# Side-chain preferences of a minibinder against the VapC9 PIN-like domain

A tryptophan on one of the target's helices is the most distinctive residue of this site, which also includes several leucines and two short loops. The target is a VapC9 PIN-like domain-containing protein, and the binder is a helical miniprotein of 74 residues. All structures and effects come from comparing computer predictions, and none is measured.

Target sequence: MGTDQLQADRMVGVLVDACGWASLVDAGVNLDIALSEVVGEAKLKITGGVKKELDRLSESRSGLLLDLLYSRSEIIEDENGHTDDALLSISAKMSWPVLTVDRGLKRRLVSEGCSYIEVTSGSTLRLVGP

Starting binder: QDLLELLREQPDAFARRQAGEWRRARRRGDRRGLREILSAVYAVSSSPADYDAFVRALVRNTGDPLAYQLANEQ

Predicted complex (target, then binder):
């Protein structure tokens, strides 16, 4: 109870889509600094679908980007064939925000009572809730 | 999780693993690829000191001071 409760109270899950991770790197954001400003200590969560998208992208790019993301993340199983549907389902169930730049996904998240994190023009993060 | 520990605790060993990709991107003139290496490490670095140690280790292991210039652009 105590240790598990404290970990749950202090650490939030943050789902990451493939474009969200790429936009973080492109913006020059440090995850620990930026996430602490909007959610506190956070563990990144990557669905199987997002992992497949990221692995496909690595065929034309350095593997370092993905190795570091995977080292910072927990890969979680999902049953949904569509990446966005899986992200929405898990976000709603777990109350985890989704880091994304996709306007369509952002709208769907808010309509479902979920939150998202976006990279802003100032190389900072913003948490947007319902 | 061993990769992030390596970055933090043994920056020369970590940088040595990246040196080949750095040199390849350098030979190709792929400045975006060079910046991507630095930005990815910055994104996951636990502190500014850890990132700075990586950049210094990368220069040591590649002989390429361009890493300093590109890191300052971050």
């Amino acid at each position: 109870m105590g240790t598990d409760q404290l970990q749950a109270d202090r650490m939030v899950g943050v789902l990451v889509d493939a474009c969200g991770w790429a936009s973080l790197v492109d913006a020059g954001v440090n995850l620990d600094i930026a996430l602490s400003e909007v959610v506190g200590e956070a563990k990144l969560k990557i669905t199987g679908g997002v992992k497949k998208e990221l692995d496909r992208l690595s065929e034309s790019r350095s593997g370092l980007l993905l190795d570091l993301l995977y080292s910072r993340s927990e890969i979680i199983e999902d049953e949904n064939g569509h990446t966005d549907d899986a992200l929405l389902s898990i976000s709603a169930k777990m109350s985890w925000p989704v880091l994304t730049v996709d306007r369509g996904l952002k709208r769907r998240l808010v309509s479902e009572g979920c939150s998202y994190i976006e990279v802003t023009s100032g190389s900072t993060l913003r948490l947007v809730g319902p | 999780q061993d990769l992030l520990e390596l970055l933090r605790e043994q920056p020369d060993a970590f940088a040595r693993r990246q040196a080949g990709e750095w040199r390849r991107a350098r030979r190709r003139g792929d400045r975006r690829g060079l910046r991507e290496i630095l930005s990815a490490v910055y994104a996951v670095s636990s502190s500014p000191a850890d990132y700075d140690a990586f950049v210094r280790a990368l220069v040591r292991n590649t002989g390429d001071p361009l890493a300093y210039q590109l890191a300052n652009e971050q």

Initially, the binder's first helix lies against target residues Asp67, Leu68, Ser71 and Arg72, its second meets Leu64 and Leu68, and its third runs past Trp21, Val25 and the loop from Gly28 to Asn30. Each candidate carries one change and is compared with the reference, the best design up to that point.

## The outer helix and the interface rim

The predicted binding verdict for Ala67 to Pro in the binder is an improvement. Neither residue, in the fifth helix, keeps a lasting contact with the target. Elsewhere, binder Glu21 gains a hydrogen bond to target Ser62. Proline restricts the backbone and may shift the fold, but any such effect is indirect. This candidate becomes the reference.

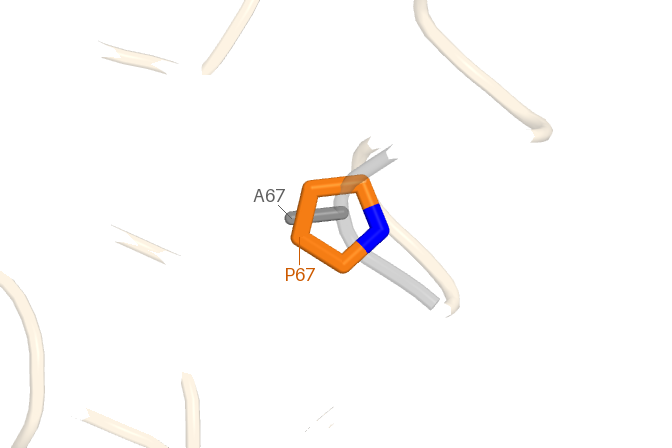
Binder Ala67 to Pro, with the old side chain in gray and the new one in orange; target residues, blue in these close-ups, are too distant to appear. Dashes in these pictures mark polar contacts in a single prediction; only those that persist from model to model count as bonds in the text.

Ser39 to Arg, in the binder's third helix, seems to leave predicted affinity intact. Both residues rest against target Val25, and arginine adds a hydrogen bond to the backbone of Asp26. That bond may do no more than repay the cost of ordering a long side chain. Ser39 stays.

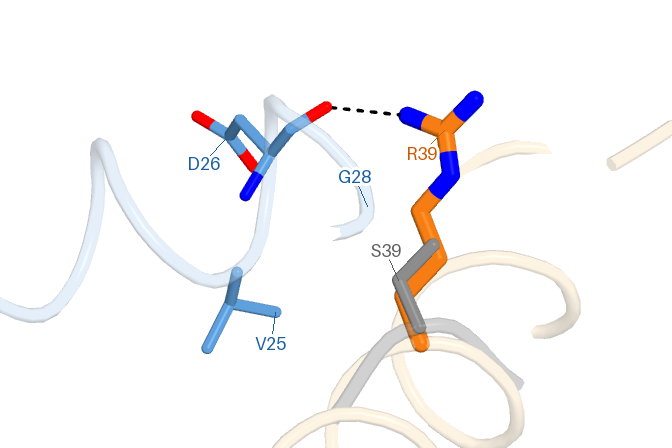
Binder Ser39 to Arg beside target Val25, Asp26 and Gly28.

Next is Glu21 to Phe in the binder's second helix, which is predicted to hurt binding. Phenylalanine still touches target Ser62 but cannot form the glutamate's hydrogen bond, and a new backbone bond between binder Gln1 and target Ser71 does not compensate. A bulky, nonpolar ring probably fits poorly against this polar loop. Glu21 is kept.

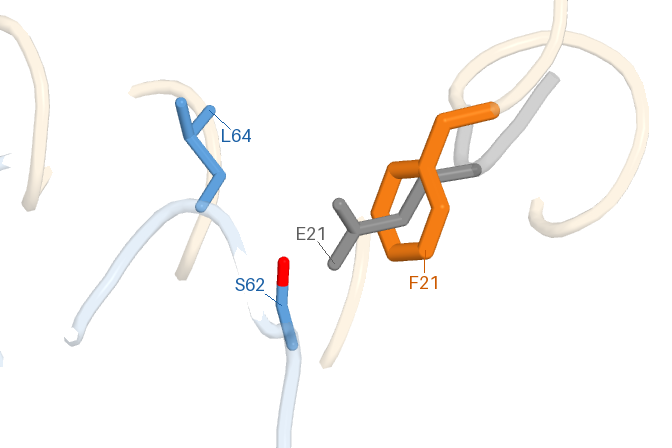
Binder Glu21 to Phe with target Ser62 and Leu64.

## The Asn30 loop

For Ser45 to Lys in the binder, the computed verdict is much weaker binding. Ser45 lies in the loop after the third helix and makes a backbone hydrogen bond to target Asn30. With lysine, the binder has no reliable placement, so new contacts cannot be read. A small residue may be needed where the chains approach so closely, and serine remains.

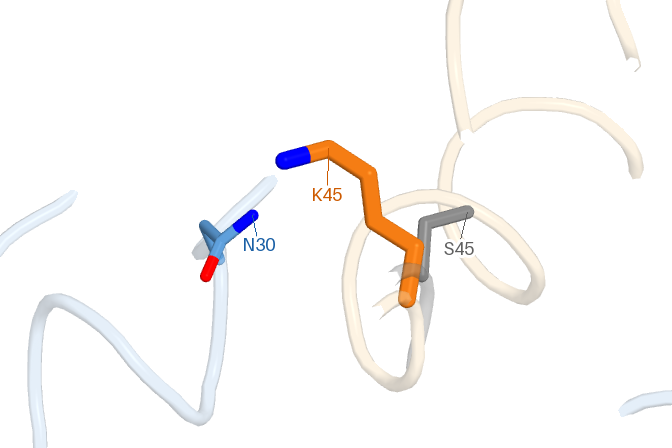
Binder Ser45 to Lys next to target Asn30.

Tyr42 to Thr, in the binder's third helix, seems to diminish predicted affinity sharply. Tyrosine covers target Gly28, Val29 and Asn30, while its backbone hydrogen-bonds to Asn30. The candidate's position on the target is uncertain. Threonine is probably too small to cover the loop, and its branched shape suits a helix poorly. The change is dropped.

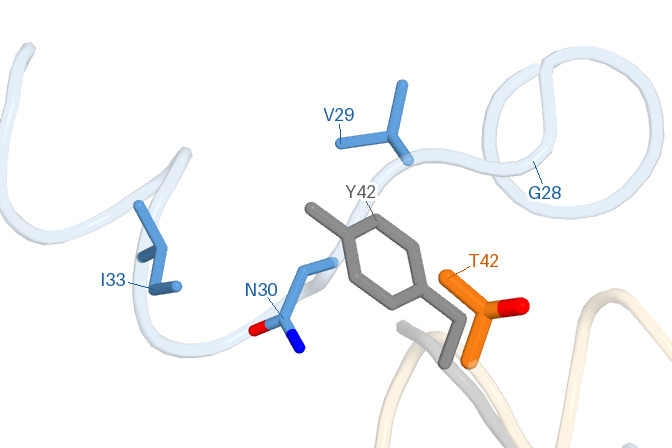
Binder Tyr42 to Thr with target Gly28, Val29, Asn30 and Ile33.

## The Leu64 region and the flanking helices

Consider Gln18 to Tyr in the binder's second helix, which is predicted to help binding greatly. Glutamine contacts only target Leu64, whereas tyrosine also lies against Asp67 and hydrogen-bonds to it. Binder Phe14 now reaches Leu64 too, and binder Glu21 bonds to that leucine's backbone. Tyrosine appears to suit this mixed surface, offering a ring to the leucine and a hydroxyl to the aspartate. The reference now carries Tyr18 and Pro67.

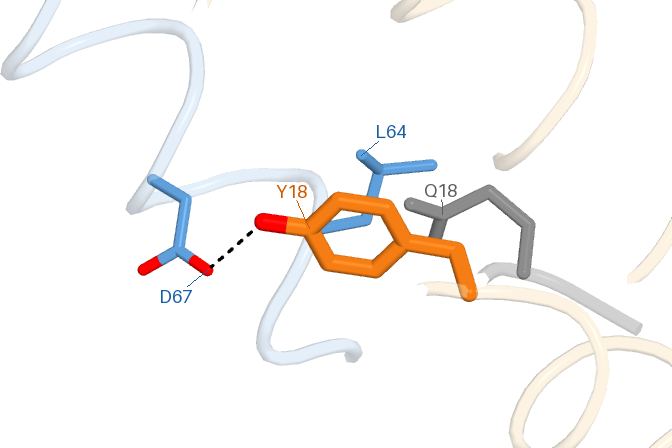
Binder Gln18 to Tyr with target Leu64 and Asp67.

The modelled binding verdict for Glu5 to Arg in the binder is steady. Neither side chain, in the first helix, engages the target consistently, which plausibly explains why reversing the charge matters so little. Glu5 is retained.

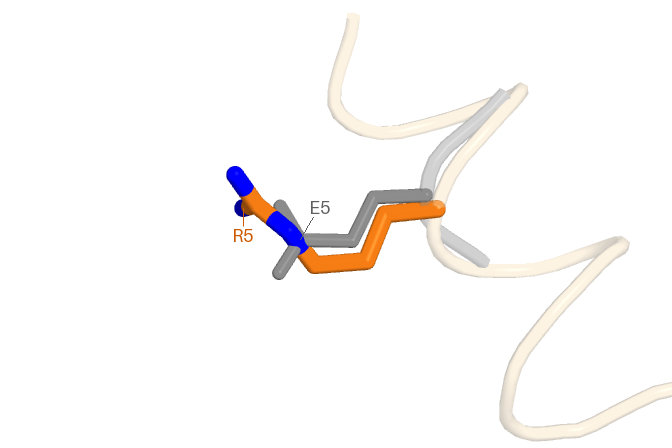
Binder Glu5 to Arg, with no target residue near enough to show.

Tyr42 to Pro in the binder seems to cut predicted affinity severely. Tyrosine's contacts with target Gly28, Val29 and Asn30 give way to a complex that cannot be modelled with confidence. Like threonine, proline lacks a broad ring to spread over the loop, and it may also distort the helix that presents the backbone bond to Asn30. Tyr42 stays.

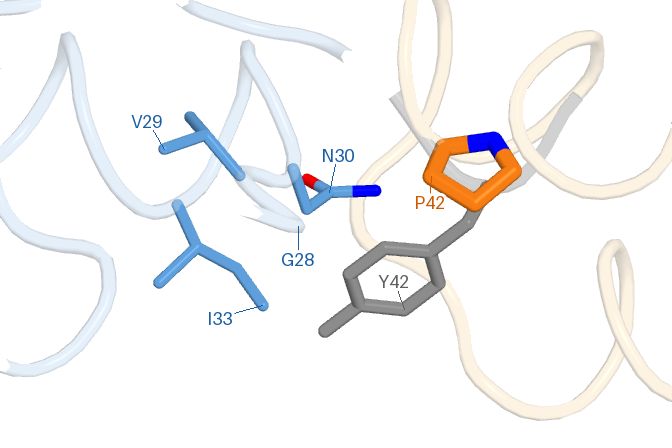
Binder Tyr42 to Pro, overlaid on the reference pose, with target Gly28, Val29, Asn30 and Ile33.

Turning to Glu36 to Asp in the binder's third helix, the prediction is that it hurts binding badly. Glutamate forms a salt bridge with target Arg61 and touches Leu65, although it sits near the negative Asp26. Aspartate loses both favorable contacts and keeps the unfavorable neighbor. Binder Ala40 picks up Leu65, but Ala43 and Val44 lose target Trp21. Since the charge is unchanged, reach appears to be what matters, and Glu36 is kept.

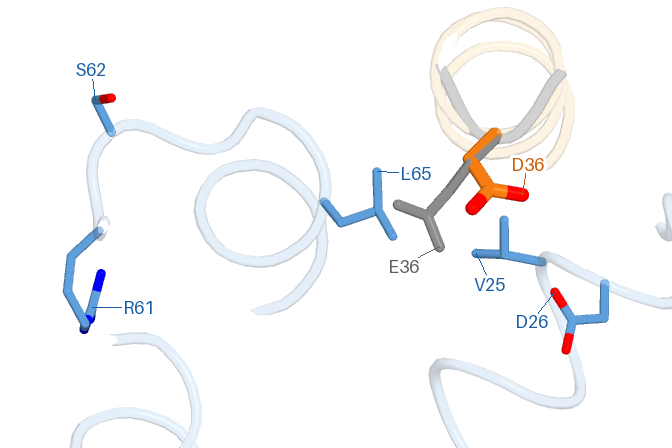
Binder Glu36 to Asp among target Val25, Asp26, Arg61, Ser62 and Leu65.

For Leu4 to Met in the binder's first helix, the predicted verdict is little difference. Leucine leans on target Ser71 and Arg72. Methionine keeps only Arg72, while binder Leu3 takes over Ser71 and binder Ala43 slips from target Trp21. Either hydrophobic side chain apparently serves at this edge, and the reference stands.

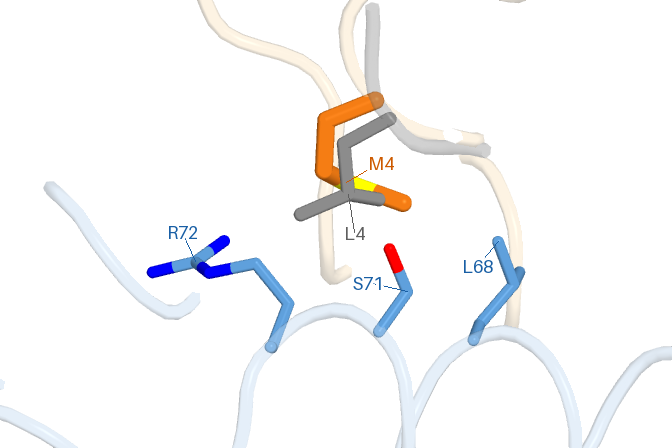
Binder Leu4 to Met with target Leu68, Ser71 and Arg72.

## Around Trp21, Leu64 and Leu68

Ser46 to Ala, in the loop after the binder's third helix, seems to preserve predicted affinity. Both residues only graze target Asp32, so the hydroxyl probably contributes little. The change is not carried forward.

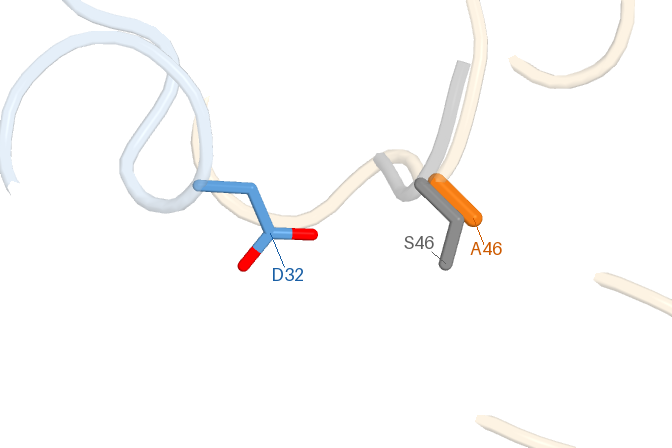
Binder Ser46 to Ala near target Asp32.

Next comes Val41 to Trp in the binder's third helix, which is expected to hurt binding greatly. Valine makes only marginal contact with target Leu64 and Leu68, and with tryptophan no dependable binding mode emerges. Light contact need not mean spare room: the large ring may crowd these leucines or the binder's own helices. Val41 remains.

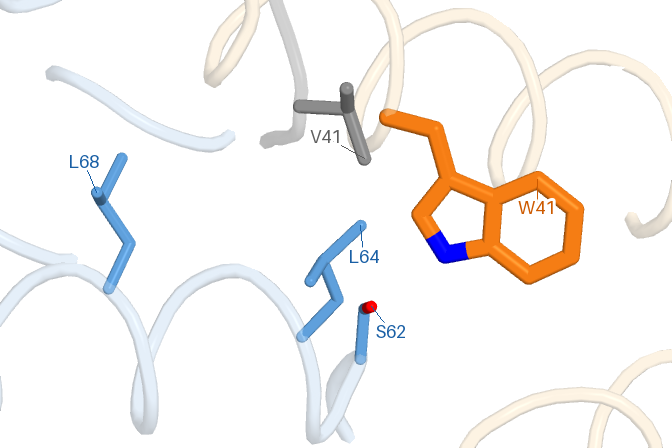
Binder Val41 to Trp with target Ser62, Leu64 and Leu68.

The computed verdict for Tyr18 to Val in the binder is weaker binding. Valine still meets target Leu64 but loses both the packing and the hydrogen bond at Asp67. Binder Phe14 and Ile37 also lose Leu64, and binder Glu21 no longer bonds to its backbone. Hydrophobic contact alone seems insufficient here, so Tyr18 is retained.

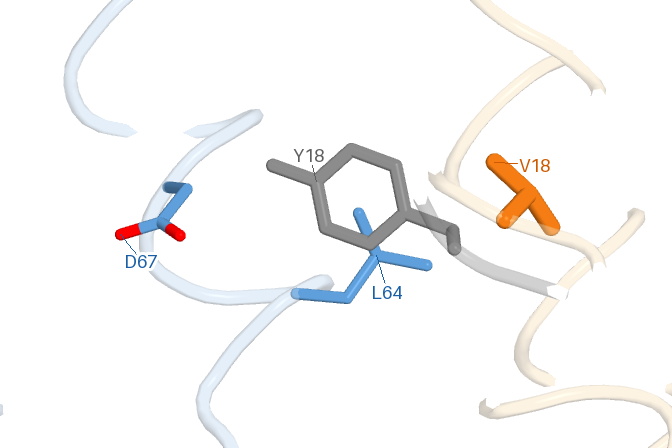
Binder Tyr18 to Val with target Leu64 and Asp67.

Glu21 to Ala in the binder seems to leave modelled affinity about the same. Glutamate hydrogen-bonds to target Ser62 and the backbone of Gly63 and Leu64, while alanine merely brushes Arg61 and Leu64. Other contacts rearrange, perhaps in compensation. Binder Arg17 forms a salt bridge with target Asp67, and Tyr18 trades its Asp67 bond for one to the Leu64 backbone and touches Leu65, although Phe14 and Ile37 lose Leu64. The earlier phenylalanine penalty may therefore reflect bulk more than lost bonding, though the references differ. Glu21 stays.

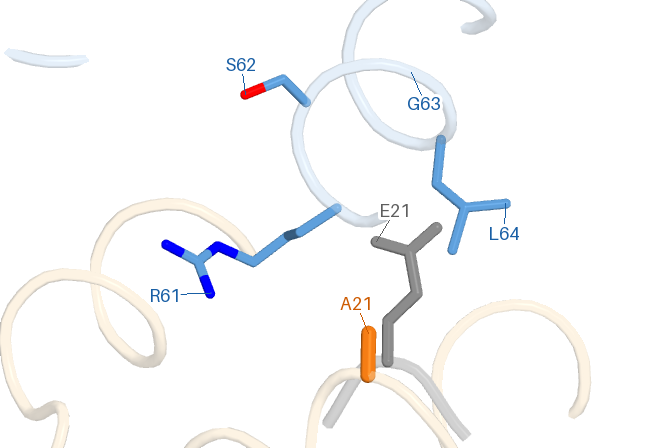
Binder Glu21 to Ala with target Arg61, Ser62, Gly63 and Leu64.

Consider Val44 to Arg in the binder's third helix, which is predicted to hurt binding severely. Valine nestles against target Trp21 and Leu68, whereas the arginine candidate cannot be placed with any certainty. A long, charged side chain is probably hard to bury in this hydrophobic patch. The change is discarded.

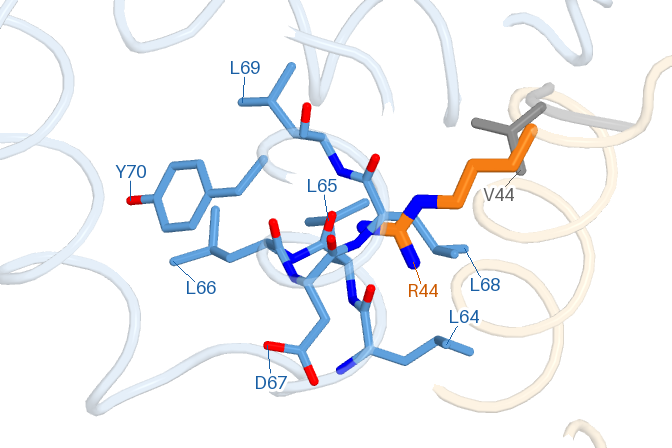
Binder Val44 to Arg, overlaid on the reference pose, beside the target stretch from Leu64 to Tyr70.

For Tyr18 to His in the binder, the predicted verdict is much weaker binding. Histidine keeps target Leu64 but no longer engages Asp67. Binder Phe14 and Ile37 lose Leu64, and Val44 loses target Trp21. The shorter, more polar ring seems unable to span the same surface, although the contacts do not fully explain the size of the loss. Tyr18 is kept.

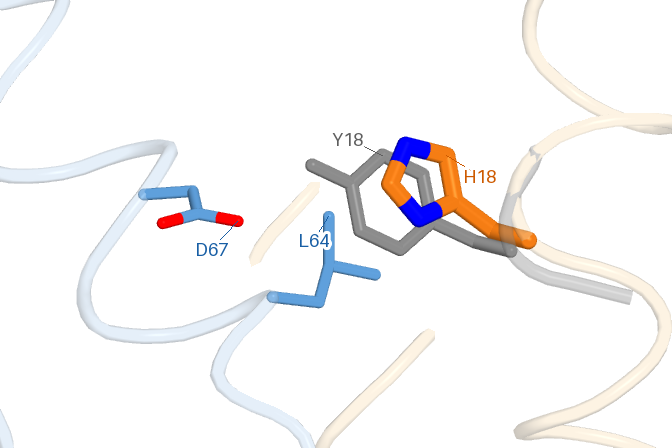
Binder Tyr18 to His with target Leu64 and Asp67.

## The binding surface as a whole

The best design combines Ala67 to Pro with Gln18 to Tyr. It is predicted to bind far better than the starting design, and its interface is modelled with confidence.

Final binder: QDLLELLREQPDAFARRYAGEWRRARRRGDRRGLREILSAVYAVSSSPADYDAFVRALVRNTGDPLPYQLANEQ

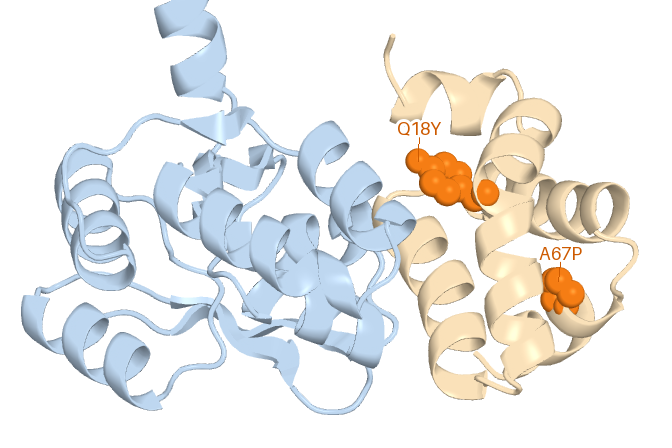
The final complex, with the target in pale blue, the binder in pale orange and the changed side chains as orange spheres.

The predictions favor tyrosine at binder position 18, spanning target Leu64 and Asp67, and another at 42, covering the Gly28 to Asn30 loop. They favor a compact hydrophobic residue at 44 against Trp21 and Leu68, and glutamate at 36, long enough to reach Arg61. Valine at 41 and serine at 45 fare far better than the larger residues tried. Proline at 67 helps without direct contact, while positions 4, 5, 39 and 46 tolerate the changes tested and 21 accepts alanine. The changes to avoid are bulk at 21, 41 or 45, a long charged residue at 44, and shorter side chains at 18, 36 or 42.